Interviewer: What surface does this minibinder cover on its target, a glutathione peroxidase from Agaricomycetes?

Designer: A patch of loops and helices, mixing exposed hydrophobic side chains with charged ones. Both the structures and every effect on binding are computed, reflecting how a model judges the interface, and none is measured.

Interviewer: The target sequence is MAAKDLVESAIQENKVTVFSKSFCPYCKAAKSLFATNFPDVKLTVYELDQRDDGGDIQSYLAEKTGQRTVPNIFINQKHIGGNDSVQALHKKGELATLVA

The binder starts as GSENVIELTPDMSPAELKKLRKLLAKSDDYREIAKDEFRKSVDQLNAEDIAQAVHEVAFEKKVKSGKVPITVNGKPVEGAYFVIKPDGTVVFVR

Folding the sequences together gives this model.
């Protein structure tokens, strides 16, 4: 399936993958956290609201992870969660270790 | 009357917000989004939550015109809808 292949390839091939919507404040906050604190870490972002297959991607992510919402974040092929998850990991110093 | 456009901002009148919540509580779209995205019932959504929910409805229904109908029992409500302006801000029209 096209959405499954896209999502799995993105997660496999990239250290940090963020499935996002450009209008979402939580997505903006998560992207800003990475840009400010880890400017040398490549962030691979899929803006689902700017893609024709965005709905299919969102549906596949919900099936794969149990999380329908954005931001939907993967680091080192592991599902991290949303903005609250990465903010919490950052406060504990654990996000730095994951992206190292 | 003269009050046809209401901005979805933190300054939104509590009375207008309460009326809007009652309308949206009748909509499967907004009940589902409130539950799935905010972990709230519709009556717990603030104006900014509702503005984001309108964007989600527009995304899901592939609405391209900026006007976002409110659907109740499978039908658009007459005389009430949202508009997503070019800058992304959301107004309620009634």
């Amino acid at each position: 399936m096209a959405a499954k292949d896209l999502v799995e390839s993105a997660i496999q091939e990239n250290k940090v993958t963020v499935f996002s919507k450009s209008f979402c404040p939580y997505c903006k906050a998560a992207k800003s956290l990475f840009a400010t604190n880890f400017p040398d870490v490549k962030l691979t972002v899929y803006e689902l609201d700017q893609r024709d297959d965005g709905g299919d991607i969102q549906s596949y992510l919900a099936e794969k992870t149990g999380q329908r919402t954005v931001p939907n974040i993967f680091i080192n092929q592991k599902h991290i969660g949303g903005n609250d998850s990465v903010q919490a990991l950052h406060k504990k110093g654990e996000l730095a270790t994951l992206v190292a | 009357g003269s009050e046809n456009v209401i901005e979805l901002t933190p300054d939104m009148s509590p009375a207008e917000l309460k009326k809007l919540r009652k309308l949206l509580a009748k909509s499967d779209d907004y009940r589902e989004i409130a539950k799935d995205e905010f972990r709230k019932s519709v009556d717990q959504l603030n104006a900014e939550d509702i503005a984001q929910a309108v964007h989600e409805v527009a995304f899901e229904k592939k609405v391209k015109s900026g006007k976002v109908p409110i659907t109740v029992n499978g039908k658009p409500v007459e005389g009430a809808y949202f508009v997503i302006k070019p800058d992304g801000t959301v107004v309620f029209v009634r």

Where do they meet?

Designer: On the binder's third helix, H55 rests against target F23, E56 forms a salt bridge with K21, and F59 lies against K21, L48, D49, G54 and G55. On its second helix, E37 meets target T69. This design is our first baseline.

Interviewer: Take F59L with E60I, where the glutamate only grazes target R68. Is that mutant a better binder?

Designer: No, it's predicted to be poorer, and the model finds no reliable placement for it. Leucine may not cover the surface that the ring does, though either change could contribute.

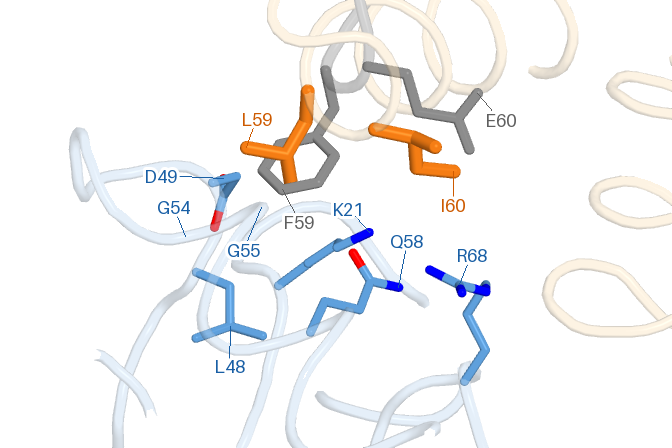
F59L and E60I near target K21, L48, D49 and R68, with old side chains gray, new ones orange and target residues blue. In every panel, a dashed line is a polar contact in that particular model; the description keeps to bonds found in a majority of the models.

Interviewer: Would E56A with F59S, replacing the K21 salt bridge partner and the ring, be a step backward?

Designer: Yes, predicted binding worsens, and the docking becomes uncertain. Two small side chains probably leave both the charge pairing and the packing unsupplied.

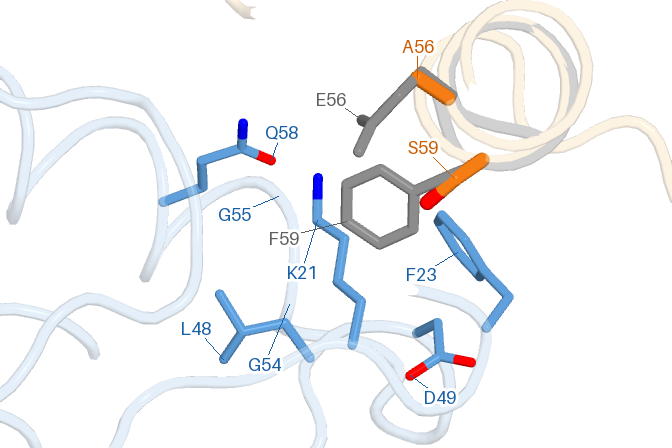
E56A and F59S, overlaid on the earlier design's pose, near target K21, L48 and D49.

Interviewer: Binder D36 just brushes target T69. Tighter or looser binding after D36Q with F59L?

Designer: Looser, in the prediction, with no dependable pose. Two weaker mutants now share F59L, which casts suspicion on the leucine without isolating it.

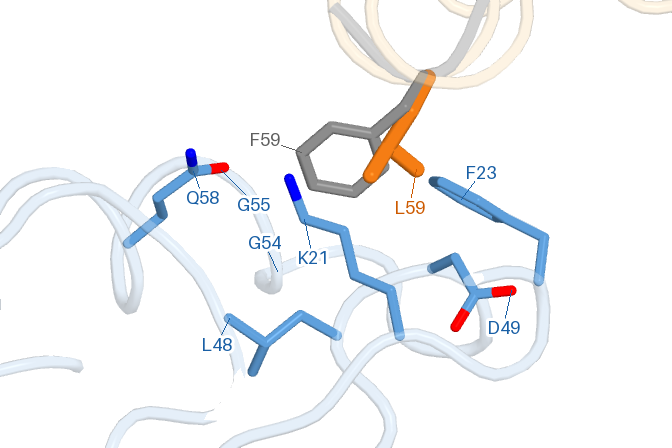
F59L, overlaid on the earlier design's pose, near target K21, L48 and D49.

Interviewer: How do H55M and E56Y, at the contacts with target F23 and K21, affect the bound state?

Designer: It's predicted to be essentially unaltered, so the baseline stays. M55 still meets F23, and Y56 lies against K21 and F23. Binder E60 gains a hydrogen bond to target Q58, and binder K64 a salt bridge to target D52. These gains may offset the lost K21 salt bridge.

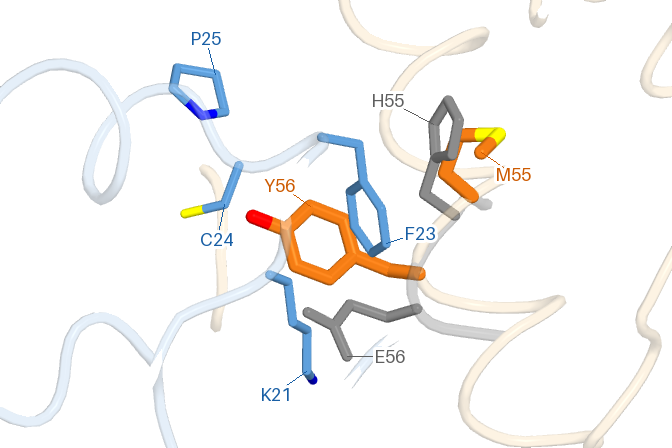
H55M and E56Y near target K21 and F23.

Interviewer: Does H55V with F59E, altering the F23 contact and the ring's site, make a better binder?

Designer: No, a poorer one is predicted, with no clear pose. Glutamate puts a negative charge near target D49, and valine may be too short to reach F23.

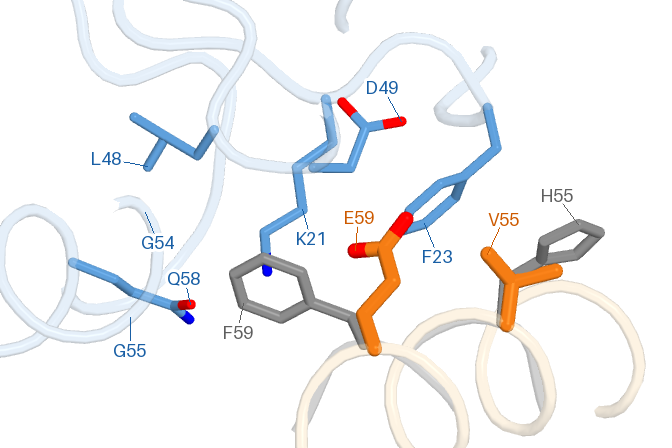
H55V and F59E, overlaid on the earlier design's pose, near target F23, L48 and D49.

Interviewer: Binder Q52, also on the third helix, barely reaches target F23, C24 and P25. Would Q52Y be a step backward?

Designer: No, a predicted step forward, and it becomes the baseline. Tyrosine packs against all three, although binder E37 slackens against T69. Aromatic rings sit well against proline and phenylalanine, which likely explains the gain.

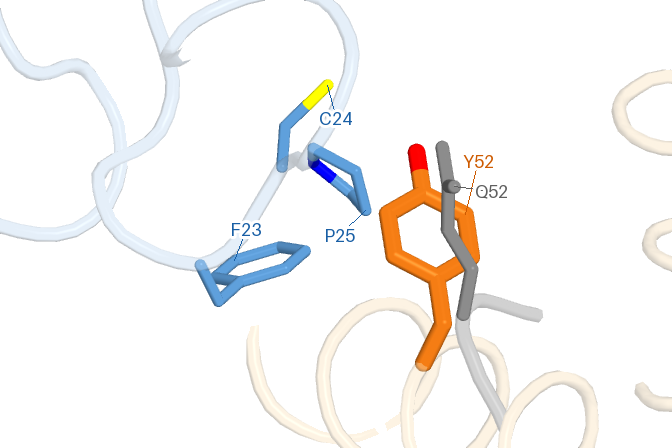
Q52Y beside target F23, C24 and P25.

Interviewer: Binder F59 now touches K21, L48, D49 and G54, and E60 still skims R68. Tighter or looser after F59L with E60Q?

Designer: Much looser, as modelled, with no trustworthy placement. The new tyrosine apparently cannot make up for this pair.

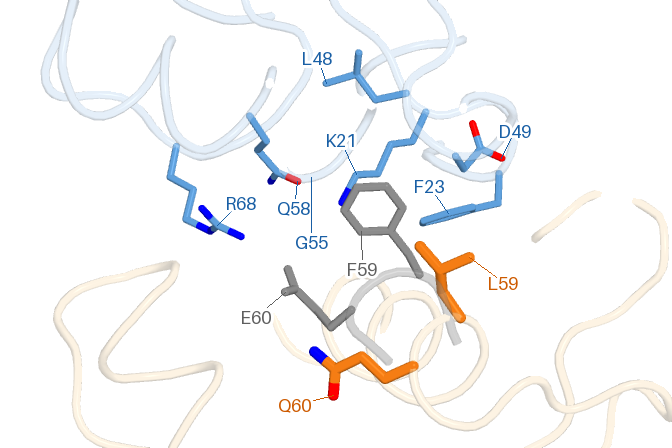
F59L and E60Q near target K21, L48, D49 and R68.

Interviewer: What happens to the bound state with E37L, at the faint T69 contact, plus F59I at the ring's site?

Designer: It's predicted to be strongly destabilised, and no pose is convincing. Isoleucine is hydrophobic but branched, so it may fit poorly where a flat ring lay. E37L's share is unclear.

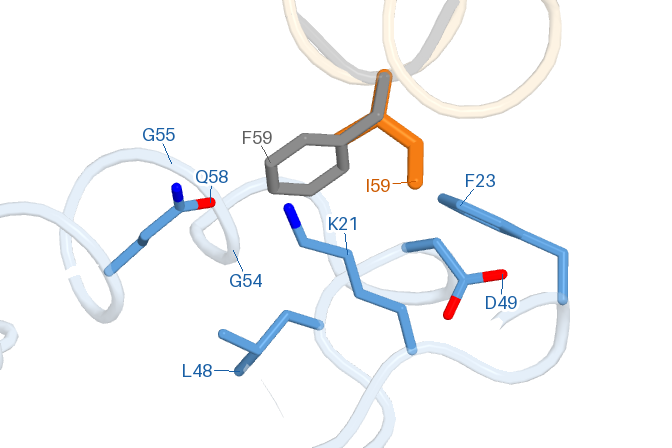
F59I, overlaid on the earlier design's pose, near target K21, L48 and D49.

Interviewer: Is the binder better with H55M, against target F23, and F59Q, against the L48 patch?

Designer: No, it's predicted to be far poorer, without a settled pose. M55 was tolerated earlier in different company, so I suspect the flexible, polar glutamine.

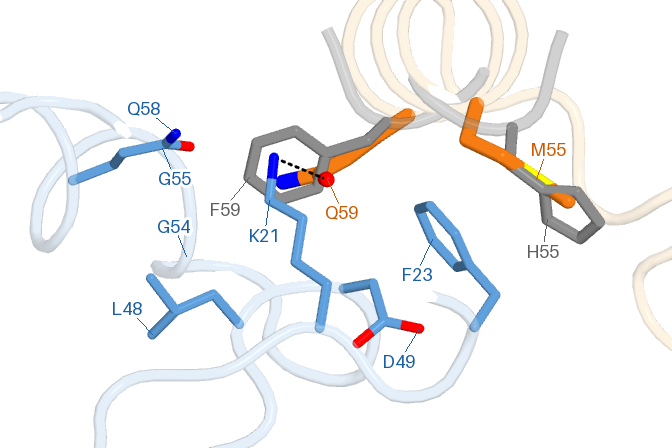
H55M and F59Q near target F23, L48 and D49.

Interviewer: Binder K64, in a loop, lightly touches target D52. Would K64E, with F59Y on the L48 patch, be a step backward?

Designer: Yes, a large one by prediction, and the placement is unreliable. Tyrosine's hydroxyl may be hard to accommodate, while E64 could repel target D52. This mutant can't separate the two.

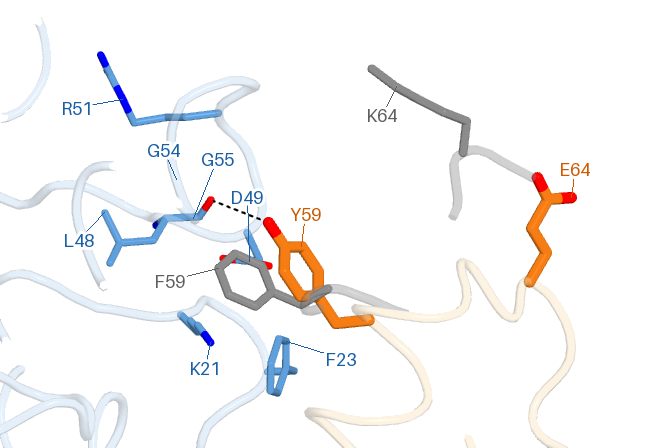
F59Y and K64E with target K21, L48, D49 and R51.

Interviewer: Tighter or looser after F59W alone, putting a larger ring against K21, L48, D49 and G54?

Designer: Looser, the model says, though it still finds a pose. Tryptophan keeps K21, D49 and G54 and adds F23, G55 and Q58, but loses L48. It seems to spread across the site without fitting it as well.

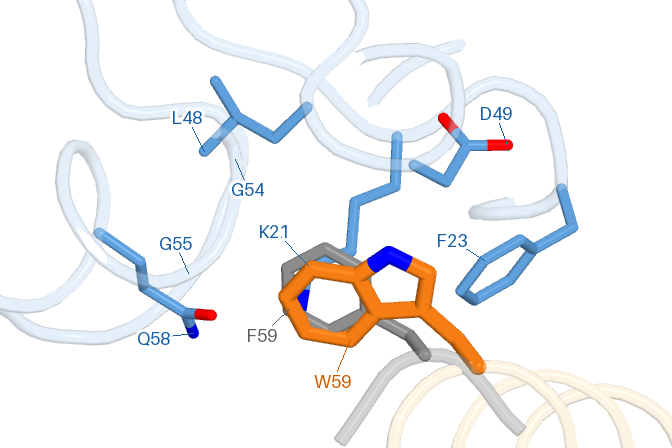
F59W among target K21, F23, L48, D49 and Q58.

Interviewer: And the impact on the bound state of F59I alone, at those same contacts?

Designer: Heavily destabilised in the prediction, with no credible pose. This isolates the change, so hydrophobicity by itself isn't enough. Shape probably matters: glycines have no side chains, so the target's G54 and G55 expose backbone that a flat ring can lie against.

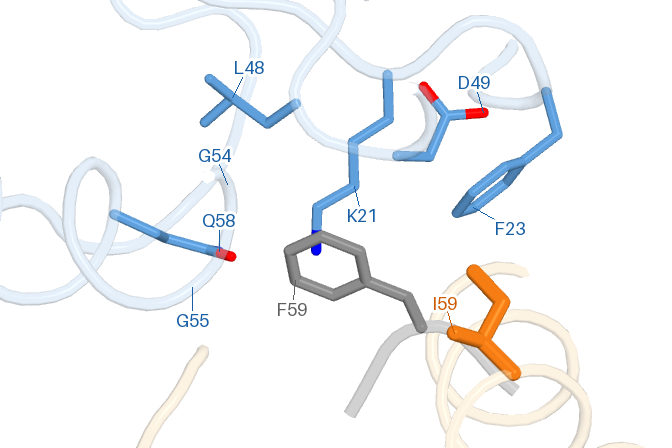
F59I near target K21, L48, G54 and G55.

Interviewer: Does E37K, at the slight T69 contact, with F59Y at the ring's site give a better binder?

Designer: No, a much poorer one is predicted, again without a firm pose. Both Y59 mutants fare badly, suggesting that even an added hydroxyl is unwelcome, though each carries a second change.

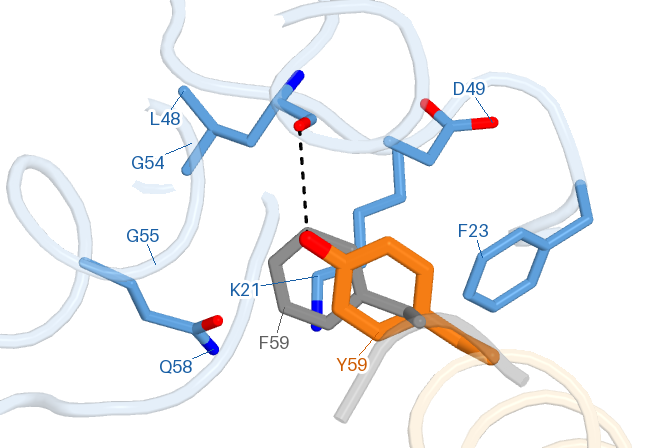
F59Y near target K21, L48 and D49.

Interviewer: Binder F38, on the second helix, has no lasting target contact, while H55 leans on F23. Would F38M with H55K be a step backward?

Designer: No, the prediction is a step forward, and both changes enter the baseline. M38 still makes no regular contact, K55 meets F23, and binder E60 gains a hydrogen bond to Q58. Lysine's long carbon chain may suit the F23 ring, but neither change can claim the credit alone.

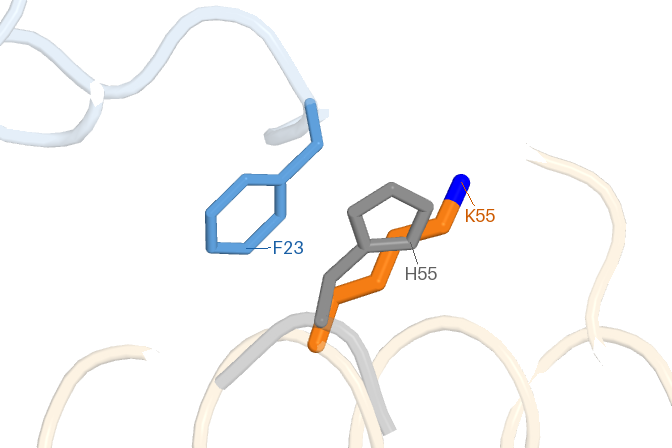
H55K beside target F23.

Interviewer: In this baseline, E60 has both that Q58 bond and a salt bridge to target R68. Tighter or looser after E60Q?

Designer: Neither, really, as computed. Q60 holds no consistent contact, so those polar links seem to add little, perhaps because water competes for them.

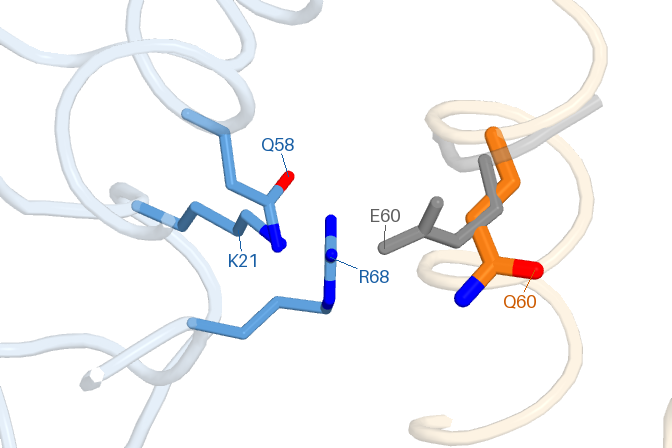
E60Q with target K21, Q58 and R68.

Interviewer: How does E60R, reversing the charge that faces Q58 and R68, affect the bound state?

Designer: It's predicted to be about unchanged. R60 has no steady partner either, and may simply turn toward solvent. The baseline keeps E60.

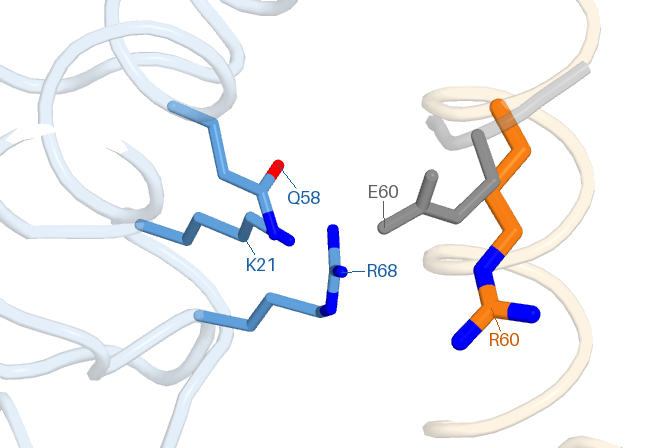
E60R with target K21, Q58 and R68.

Interviewer: Binder E37 grazes target Y26 and T69, and P86, in a loop, makes no stable contact. Is E37S with P86K a better binder?

Designer: Yes, far better in the prediction, and it's the new baseline. The contacts at those two positions stay as they were, so they don't explain it. Elsewhere, binder M38 and Y52 now pack against target Y26, and E56 against K21. The binder may settle closer, but I can't say which change is responsible.

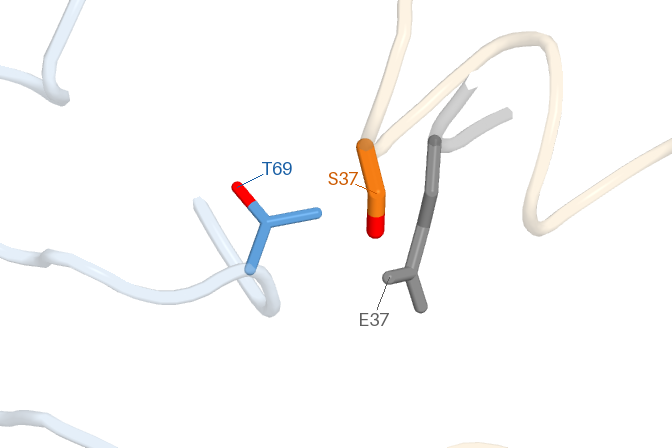
E37S near target T69.

Interviewer: Would F59V with E60D be a step backward, shortening both the residue on the L48 patch and the one linked to Q58 and R68?

Designer: Yes, predicted binding worsens greatly. V59 touches only F23 and D49, D60 has no steady contact, and binder Y52 loses Y26. Since position 60 tolerated other changes, the small valine is the likelier cause.

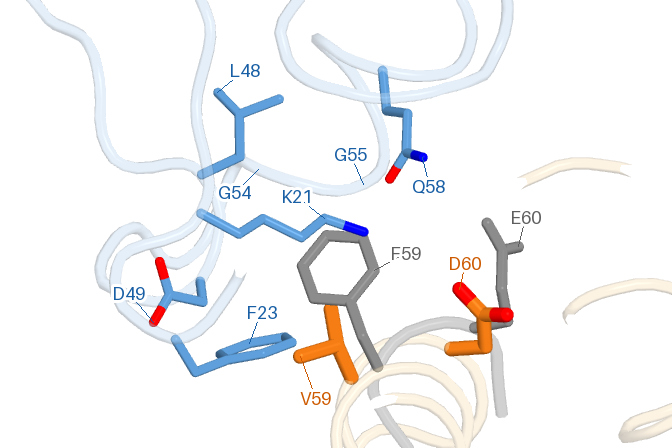
F59V and E60D near target K21, F23, D49 and Q58.

Interviewer: Binder R39, in a loop, pairs with target D84, and Y52 covers F23, C24, P25 and Y26. Tighter or looser after R39G with Y52D?

Designer: Far looser, by prediction. G39 makes a backbone hydrogen bond to Y26, but the salt bridge is gone, binder D52 only brushes F23 and P25, and M38 loses Y26. A short, charged aspartate probably suits that hydrophobic surface poorly, though losing the arginine may matter too.

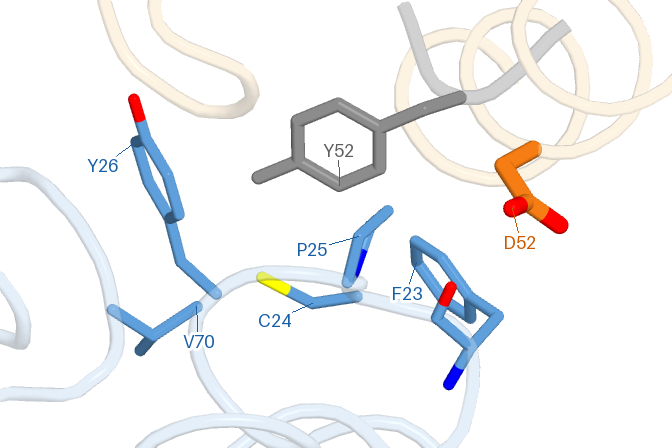
Y52D near target F23, C24, P25 and Y26.

Interviewer: Which design comes out best overall?

Designer: The one carrying E37S, F38M, Q52Y, H55K and P86K. It has a confidently modelled interface and is predicted to bind far better than the start.

Its sequence is GSENVIELTPDMSPAELKKLRKLLAKSDDYREIAKDSMRKSVDQLNAEDIAYAVKEVAFEKKVKSGKVPITVNGKPVEGAYFVIKKDGTVVFVR

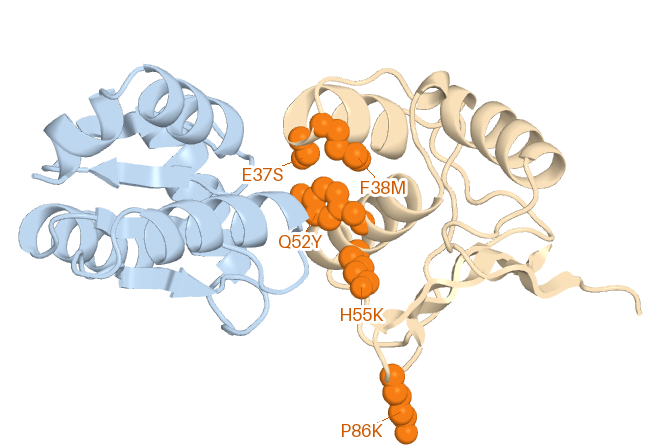
The final complex, with the target pale blue, the binder pale orange and side chains that differ from the start as orange spheres.

Interviewer: So what does this target want from a binder?

Designer: The predictions favor two aromatic anchors on the binder's third helix. Position 59 wants phenylalanine against target K21, L48, D49, G54 and G55. Position 52 favors tyrosine across target F23, C24, P25 and Y26.

Around them, the best design puts M38 against target Y26 and K55 against F23, with salt bridges from R39 to D84 and from E56 to K21, though none of these is tested alone. S37 and K86 are favored as a pair. Position 60 is permissive, accepting glutamate, glutamine or arginine.

Above all, the predictions argue against replacing F59: every mutant that does so fares worse, whether the substitute is aliphatic, polar, charged or another aromatic. They also disfavor giving up the Y52 ring and the R39 salt bridge together.